Scientist: The target is a bacterial UPF0033 domain-containing protein: MDIRAHVCPMTWVRVKLALERVDSGALLEVLLRGDEPLRNIPRSAAGEGHELVSSGPGHADGEHRLVLRKKR

The starting nanobody, numbered sequentially along its chain, is: QLQLVESGGGLVQAGGSMRLSCAASGSSSNSWIGWHRQAPGKQRELVAAIDGEETVYDDSVKGRFTISRDNTKNTVYLQMNSLKVEDTAVYYCARLRFSDEDVYQYWGQGTQVTVSS

Here is the predicted structure of the unmutated complex.
């Protein structure tokens, strides 16, 4: 079963494409669910030179909020 | 829909102080808000941002600028002290969110800060 909004995890590829749409040095808030993206996205962002500025709960159970700073 | 309105800019002498305000209206604003600035001929750059009690500052403003938030007024402030001519720019408050496969960019219209020597 493919539940795109809730089972299809937020991937680094999707976040990376989103970061290409904002200015260098800008902060991007990313809303996601699941333990795997919560571990993978900060790690992958750091690997490409971006910074994890904050991490915390979102508005609903199981939702997380990351704030990334796009590398210069 | 989230709307951001900056105020507080103007002309100030070097060494002076100024406080900018960013009023948020519309959607919930329990999220980070950032101040950016763009000087003539330069790229727009992050100055400071706040999310809850966590703050981020560009190195060029550390020790001189303080960002704060008043959640009861849904307003983010940028207190700018020890202003330099190099701080002259249009200052924008902004929020950028990736959700639902889209990047939502919310920018104010900007407020001019001019620092004269």
């Amino acid at each position: 079963m493919d539940i795109r909004a809730h089972v299809c995890p937020m991937t680094w590829v999707r976040v990376k494409l989103a970061l290409e749409r904002v200015d260098s040095g800008a902060l991007l808030e990313v809303l996601l669910r699941g333990d795997e993206p919560l571990r993978n996205i900060p790690r992958s962002a750091a690997g490409e030179g971006h910074e994890l500025v904050s991490s915390g709960p979102g508005h609903a159970d199981g939702e997380h909020r990351l704030v990334l700073r796009k590398k210069r | 829909q989230l709307q951001l309105v900056e105020s507080g800019g103007g002309l100030v002498q070097a060494g002076g102080s100024m406080r900018l305000s960013c009023a948020a209206s519309g959607s919930s604003s329990n999220s980070w808000i950032g101040w950016h600035r763009q000087a003539p001929g330069k790229q727009r750059e992050l100055v400071a941002a706040i999310d809850g009690e966590e703050t981020v500052y560009d190195d060029s403003v550390k020790g001189r600028f303080t960002i704060s938030r008043d959640n009861t007024k849904n307003t983010v402030y940028l207190q700018m002290n020890s202003l330099k001519v190099e701080d002259t720019a249009v200052y924008y408050c902004a929020r950028l969110r990736f959700s639902d496969e889209d990047v939502y960019q919310y920018w104010g219209q900007g407020t001019q800060v001019t620092v004269s020597s």

Colleague: All structures and binding outcomes here are computed predictions, with no measurements behind them.

Scientist: What does p.Phe98Asp in the binder's CDR3 do?

Colleague: Predicted binding is reduced. Phe98 lies against the target's Met10, Arg14, Val15, Ala18, Leu28 and Val30, and its backbone hydrogen-bonds to that of Glu29 and Leu31. With aspartate, the binder cannot be placed reliably, probably because a small charged group suits this largely hydrophobic pocket poorly.

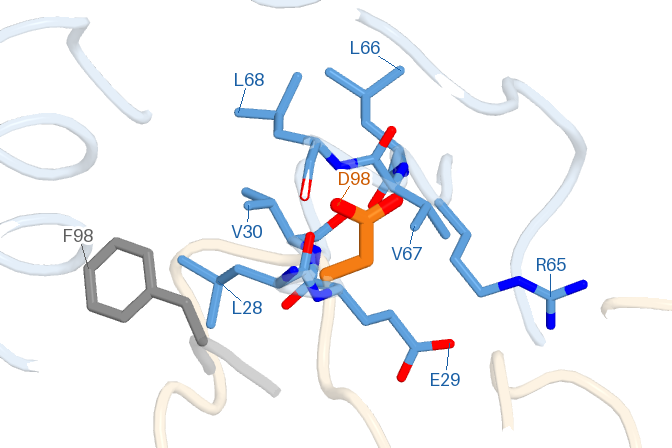
Close-up of p.Phe98Asp on the earlier pose, with the old side chain gray, the new one orange and target residues including Leu28, Glu29 and Val30 blue. Throughout, dashed lines are the polar contacts of just the one model drawn; some don't hold up in repeat predictions, and the text doesn't count them.

Scientist: And p.Asn30Asp in CDR1?

Colleague: Predicted binding improves, and this candidate becomes the working design. Asn30 only grazes target Arg65, and Asp30 only grazes target His59. A negative charge may suit that neighborhood, but such faint contacts don't explain the gain.

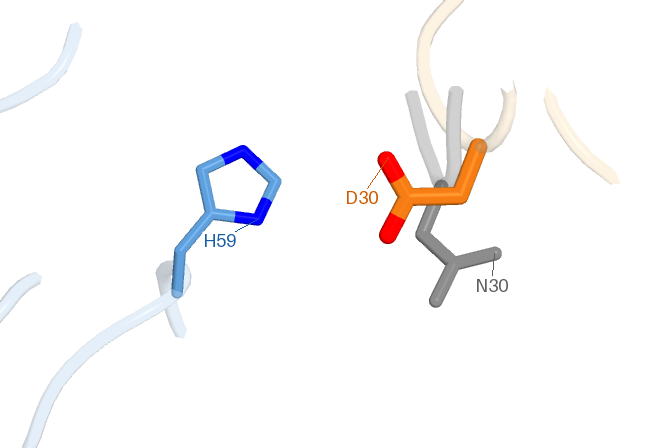
The p.Asn30Asp swap beside target His59.

Scientist: How does p.Phe98Tyr compare?

Colleague: Predicted binding is essentially unchanged, so Phe98 stays. Tyrosine keeps the same pocket contacts and backbone hydrogen bonds, suggesting that either aromatic ring fits. Elsewhere, binder Ala49 loses contact with target Leu27, and binder Val56 with target Val53.

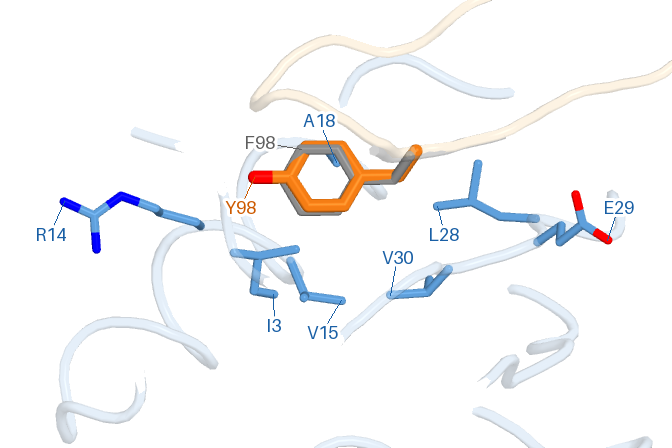
The p.Phe98Tyr swap among target Arg14, Val15, Ala18, Leu28 and Val30.

Scientist: What about p.Val56Ala in CDR2?

Colleague: That weakens predicted binding. Val56 rests on the target's strand residues Val53 and Arg69. The alanine candidate docks differently, with Ala56 just brushing target Met10, Val13, Arg14 and Leu17. Valine's extra bulk may help hold the original orientation.

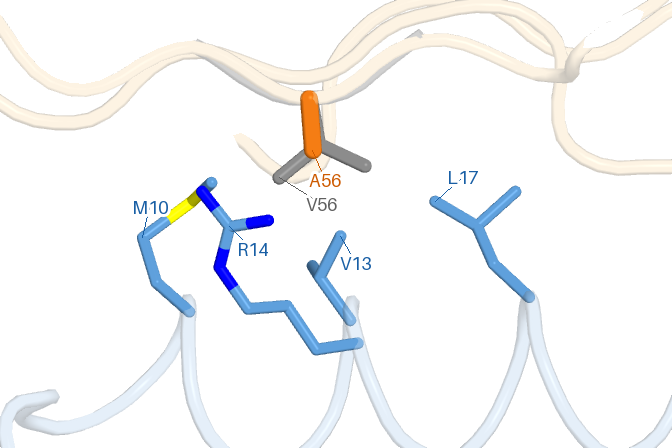
The p.Val56Ala swap near target Met10, Val13, Arg14 and Leu17, with the old binder laid onto the new pose.

Scientist: What happens with p.Val103Tyr in CDR3?

Colleague: Predicted binding is weaker. Val103 sits against Ala18 and Arg21 on the target's helix. Tyrosine keeps Arg21 but trades Ala18 for Leu28, so the ring may be too large to settle where valine does.

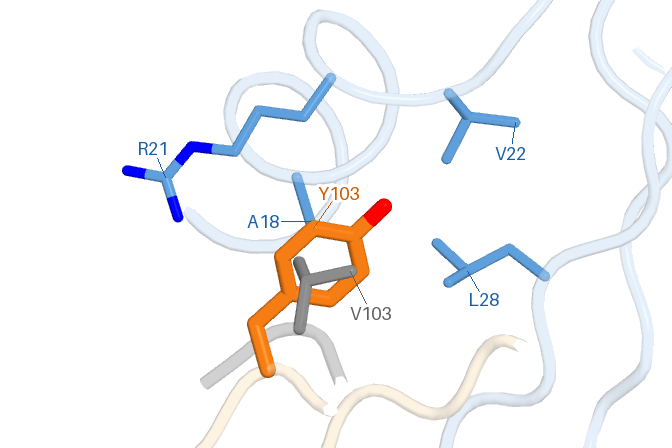
The p.Val103Tyr swap with target Ala18, Arg21, Val22 and Leu28.

Scientist: And p.Arg97Val, in the same loop?

Colleague: Predicted binding is greatly reduced. In the working design, Arg97 lies along target Glu29 and Leu31, while the valine candidate has no dependable docking arrangement. A short, branched side chain presumably lacks both the reach and the charge to complement that pair.

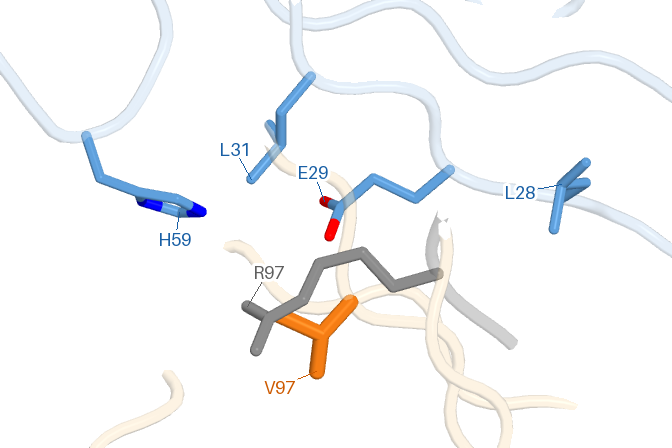
The p.Arg97Val swap on the earlier pose, near target Glu29 and Leu31.

Scientist: How does p.Val103Glu fare?

Colleague: It makes predicted binding much weaker, and no convincing complex emerges. Glutamate might seem a natural partner for target Arg21, but valine also covers Ala18. That spot appears to favor compact nonpolar contact over an opposite charge.

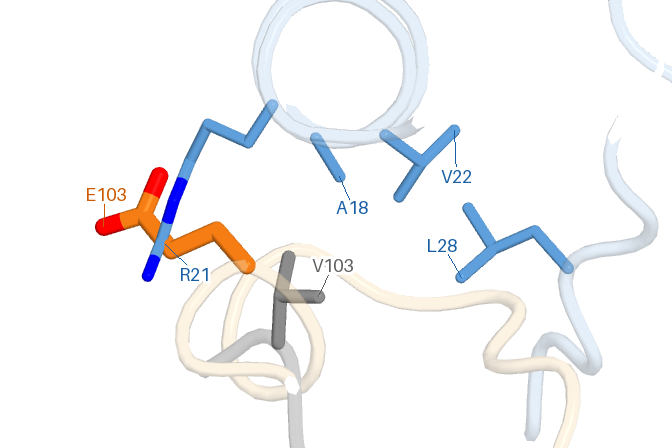
The p.Val103Glu swap on the earlier pose, near target Ala18 and Arg21.

Scientist: What does p.Arg97Lys give?

Colleague: Predicted binding falls sharply. Arginine's fit against target Glu29 and Leu31 gives way to an uncertain placement of the whole binder. Since lysine is also positive, charge alone seems insufficient. Arginine's flat guanidinium group offers packing and hydrogen-bonding geometry that lysine may be unable to copy.

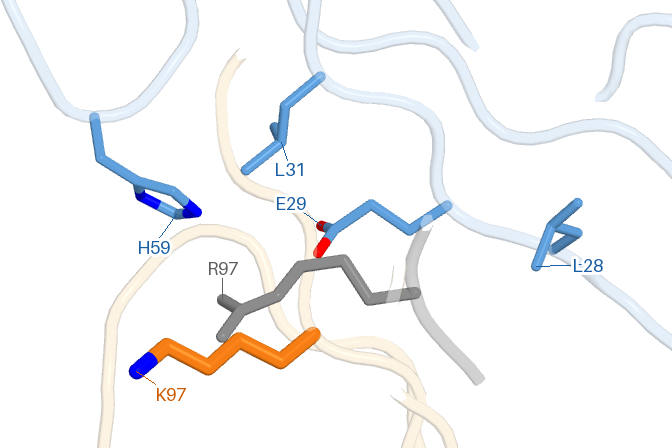
The p.Arg97Lys swap on the earlier pose, with target Leu28, Glu29, Leu31 and His59.

Scientist: What about p.Ser99Met, also in CDR3?

Colleague: Predicted binding is much stronger, so Met99 joins Asp30 in the working design. Serine and methionine both touch target Leu31, but the longer, hydrophobic methionine plausibly covers it better. Meanwhile, binder Val56 moves from target Val53 to Leu27, and binder Arg97 loses its packing against target Glu29, though the two form a salt bridge.

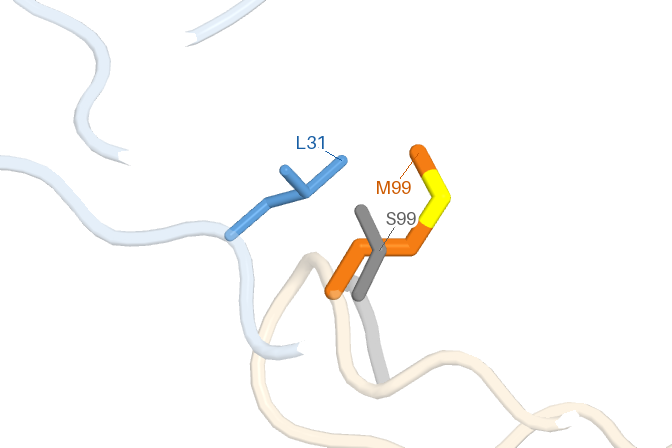
The p.Ser99Met swap beside target Leu31.

Scientist: And p.Met99Gly from there?

Colleague: That greatly reduces predicted binding. Glycine leaves no side chain to meet target Leu31, and the binder has no trustworthy position. This fits a role for hydrophobic cover, although glycine could also loosen the loop right beside Phe98.

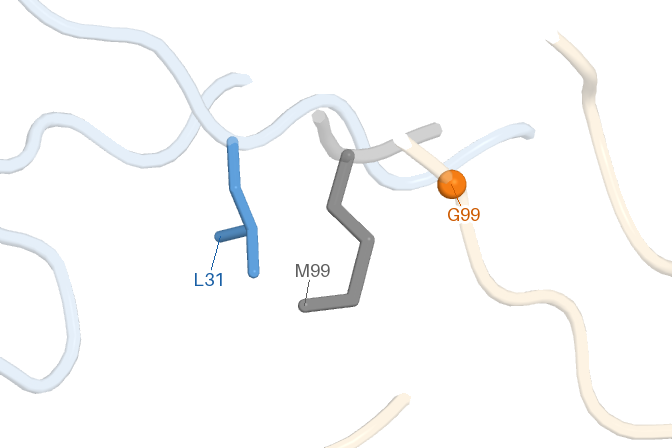
The p.Met99Gly swap on the earlier pose, beside target Leu31.

Scientist: How does p.Arg97Ser do?

Colleague: Predicted binding is far weaker. Arg97 makes the salt bridge to target Glu29 and leans on Leu31, whereas with serine the docking is unresolved. A small polar group probably can't fill either role.

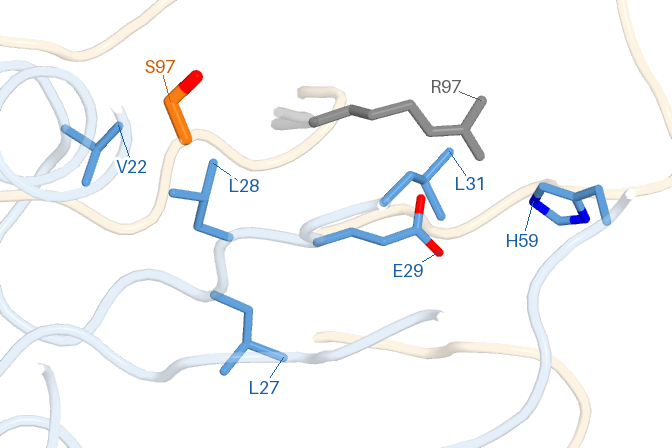
The p.Arg97Ser swap on the earlier pose, near target Glu29 and Leu31.

Scientist: What is the effect of p.Ser31Arg in CDR1?

Colleague: It sharply reduces predicted binding. The binder's Ser31 only skims target Glu29 and Arg65. Arginine presses against Arg65, bringing like charges together, and repulsion is the likely cost. The binder also loses Arg44's packing against target Asp23, Val56's contact with target Leu27 and Asp102's salt bridge to target Arg21.

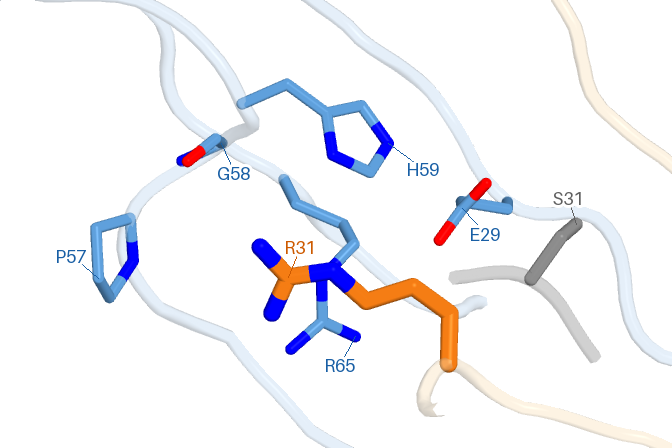
The p.Ser31Arg swap with target Glu29, His59 and Arg65.

Scientist: What does p.Val103Tyr do with Met99 present?

Colleague: Predicted binding is much weaker than the working design's. Valine touches target Ala18, but with tyrosine the binder shifts and the ring meets target Ser44. Binder Phe98 loses target Ala18 and Leu28, and binder Ala49 loses target Leu27. The extra bulk seems to disturb the neighboring pocket.

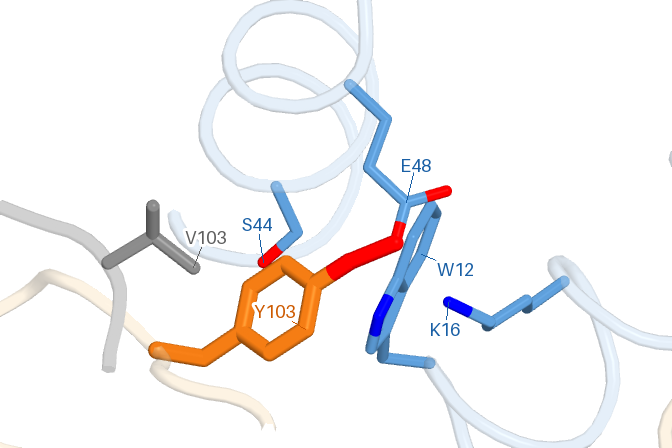
The p.Val103Tyr swap near target Trp12, Lys16, Ser44 and Glu48, with the old binder laid onto the new pose.

Scientist: And p.Phe98Ile?

Colleague: Predicted binding is greatly reduced. Isoleucine keeps the backbone hydrogen bonds and contacts with target Arg14, Leu28 and Val30, and adds Met10, but misses Val15 and Ala18. Binder Leu96 and Arg97 gain packing against target Leu28 and Glu29, respectively, while binder Val56 leaves target Leu27 and binder Asp102 loses its bridge to Arg21. The pocket seems to need a ring's shape as well as hydrophobicity.

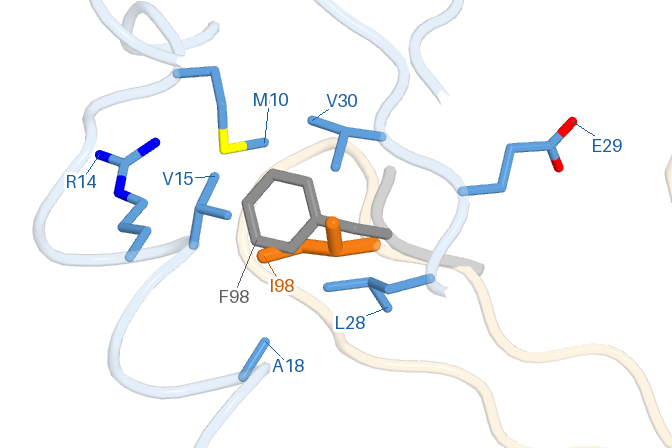
The p.Phe98Ile swap among target Met10, Arg14, Val15, Ala18, Leu28 and Val30.

Scientist: How about p.Trp32Val in CDR1?

Colleague: This candidate has far weaker predicted binding. Trp32 spans Leu27 and Val67 on the target's strands, and with valine no reliable complex is found. Valine is nonpolar too, but probably too small to bridge that patch.

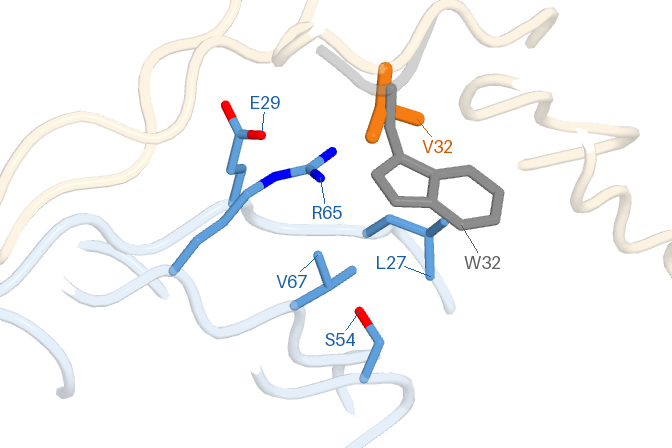
The p.Trp32Val swap on the earlier pose, near target Leu27 and Val67.

Scientist: What happens with p.Asp51Trp in CDR2?

Colleague: Predicted binding is stronger, and the working design takes on Trp51. Aspartate forms a salt bridge with target Arg65. Tryptophan instead lies across Leu27, Val53, Ser54, Arg65 and Val67, and hydrogen-bonds to Ser54. Binder Leu96 gains target Leu28, while binder Ala49 loses Leu27 and binder Glu101 loses its packing and salt bridge with target Arg14. Broad coverage of the strands apparently outweighs the lost charge pairs.

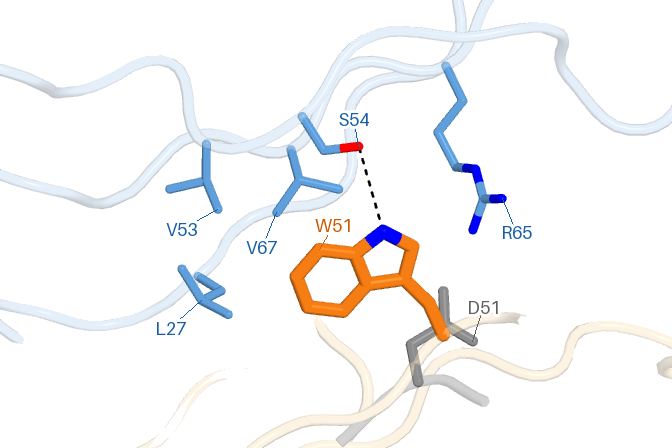
The p.Asp51Trp swap with target Leu27, Val53, Ser54, Arg65 and Val67.

Scientist: And p.Arg97Asn in CDR3?

Colleague: Predicted binding is much reduced. Arg97 still pairs with target Glu29 and touches Leu31, and the asparagine candidate can't be docked with confidence. Its amide can hydrogen-bond, but is neutral and probably too short to substitute.

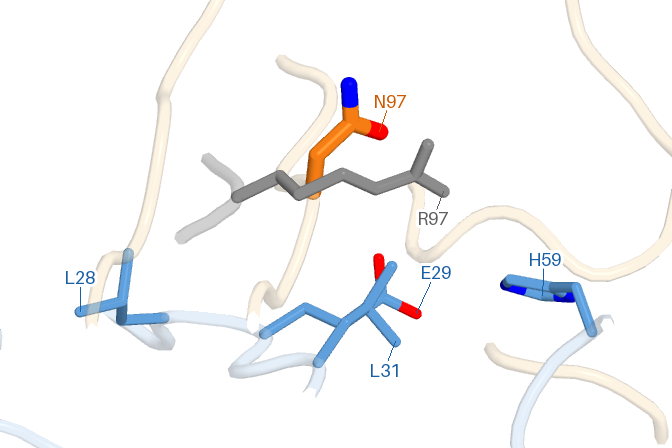
The p.Arg97Asn swap on the earlier pose, near target Glu29 and Leu31.

Scientist: Which candidate is best overall?

Colleague: The one carrying p.Asn30Asp, p.Ser99Met and p.Asp51Trp, whose interface is confidently modelled and whose predicted binding is much stronger than the starting nanobody's: QLQLVESGGGLVQAGGSMRLSCAASGSSSDSWIGWHRQAPGKQRELVAAIWGEETVYDDSVKGRFTISRDNTKNTVYLQMNSLKVEDTAVYYCARLRFMDEDVYQYWGQGTQVTVSS

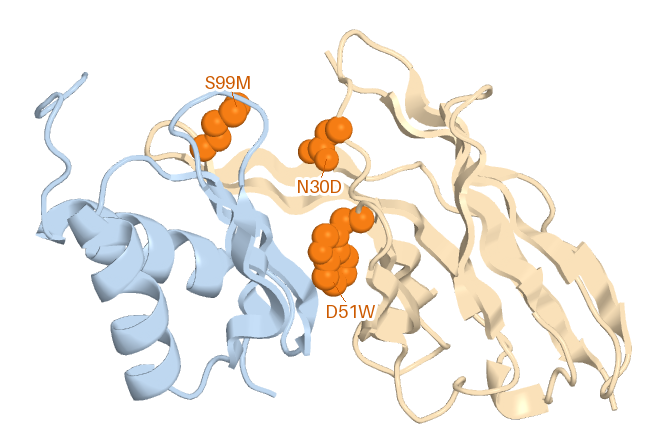
The whole final complex, with the target pale blue, the binder pale orange and side chains that differ from the start as orange spheres.

Scientist: So what does this target want from a binder?

Colleague: The predictions favor a CDR3 that pairs with the target's strand, through backbone hydrogen bonds from binder Leu96 to Glu29 and from binder Phe98 to Glu29 and Leu31. Along that loop, they favor arginine at 97 for target Glu29, phenylalanine or tyrosine at 98 for the pocket between helix and strand, methionine at 99 over target Leu31, and compact valine at 103 against the helix.

Outside CDR3, they favor tryptophans at binder positions 32 and 51, covering the hydrophobic patch around target Leu27. Aspartate at 30 and valine at 56 are also preferred, for less clear reasons. Salt bridges from binder Arg44 to target Asp23 and binder Asp58 to target Arg72 appear in the final model, though no swap tests them.

The predictions argue against shrinking binder residues 32, 56 or 99, removing the ring at 98, putting a bulky or acidic residue at 103, or placing a positive charge at 31 beside target Arg65. At 97, even lysine is a poor stand-in for arginine.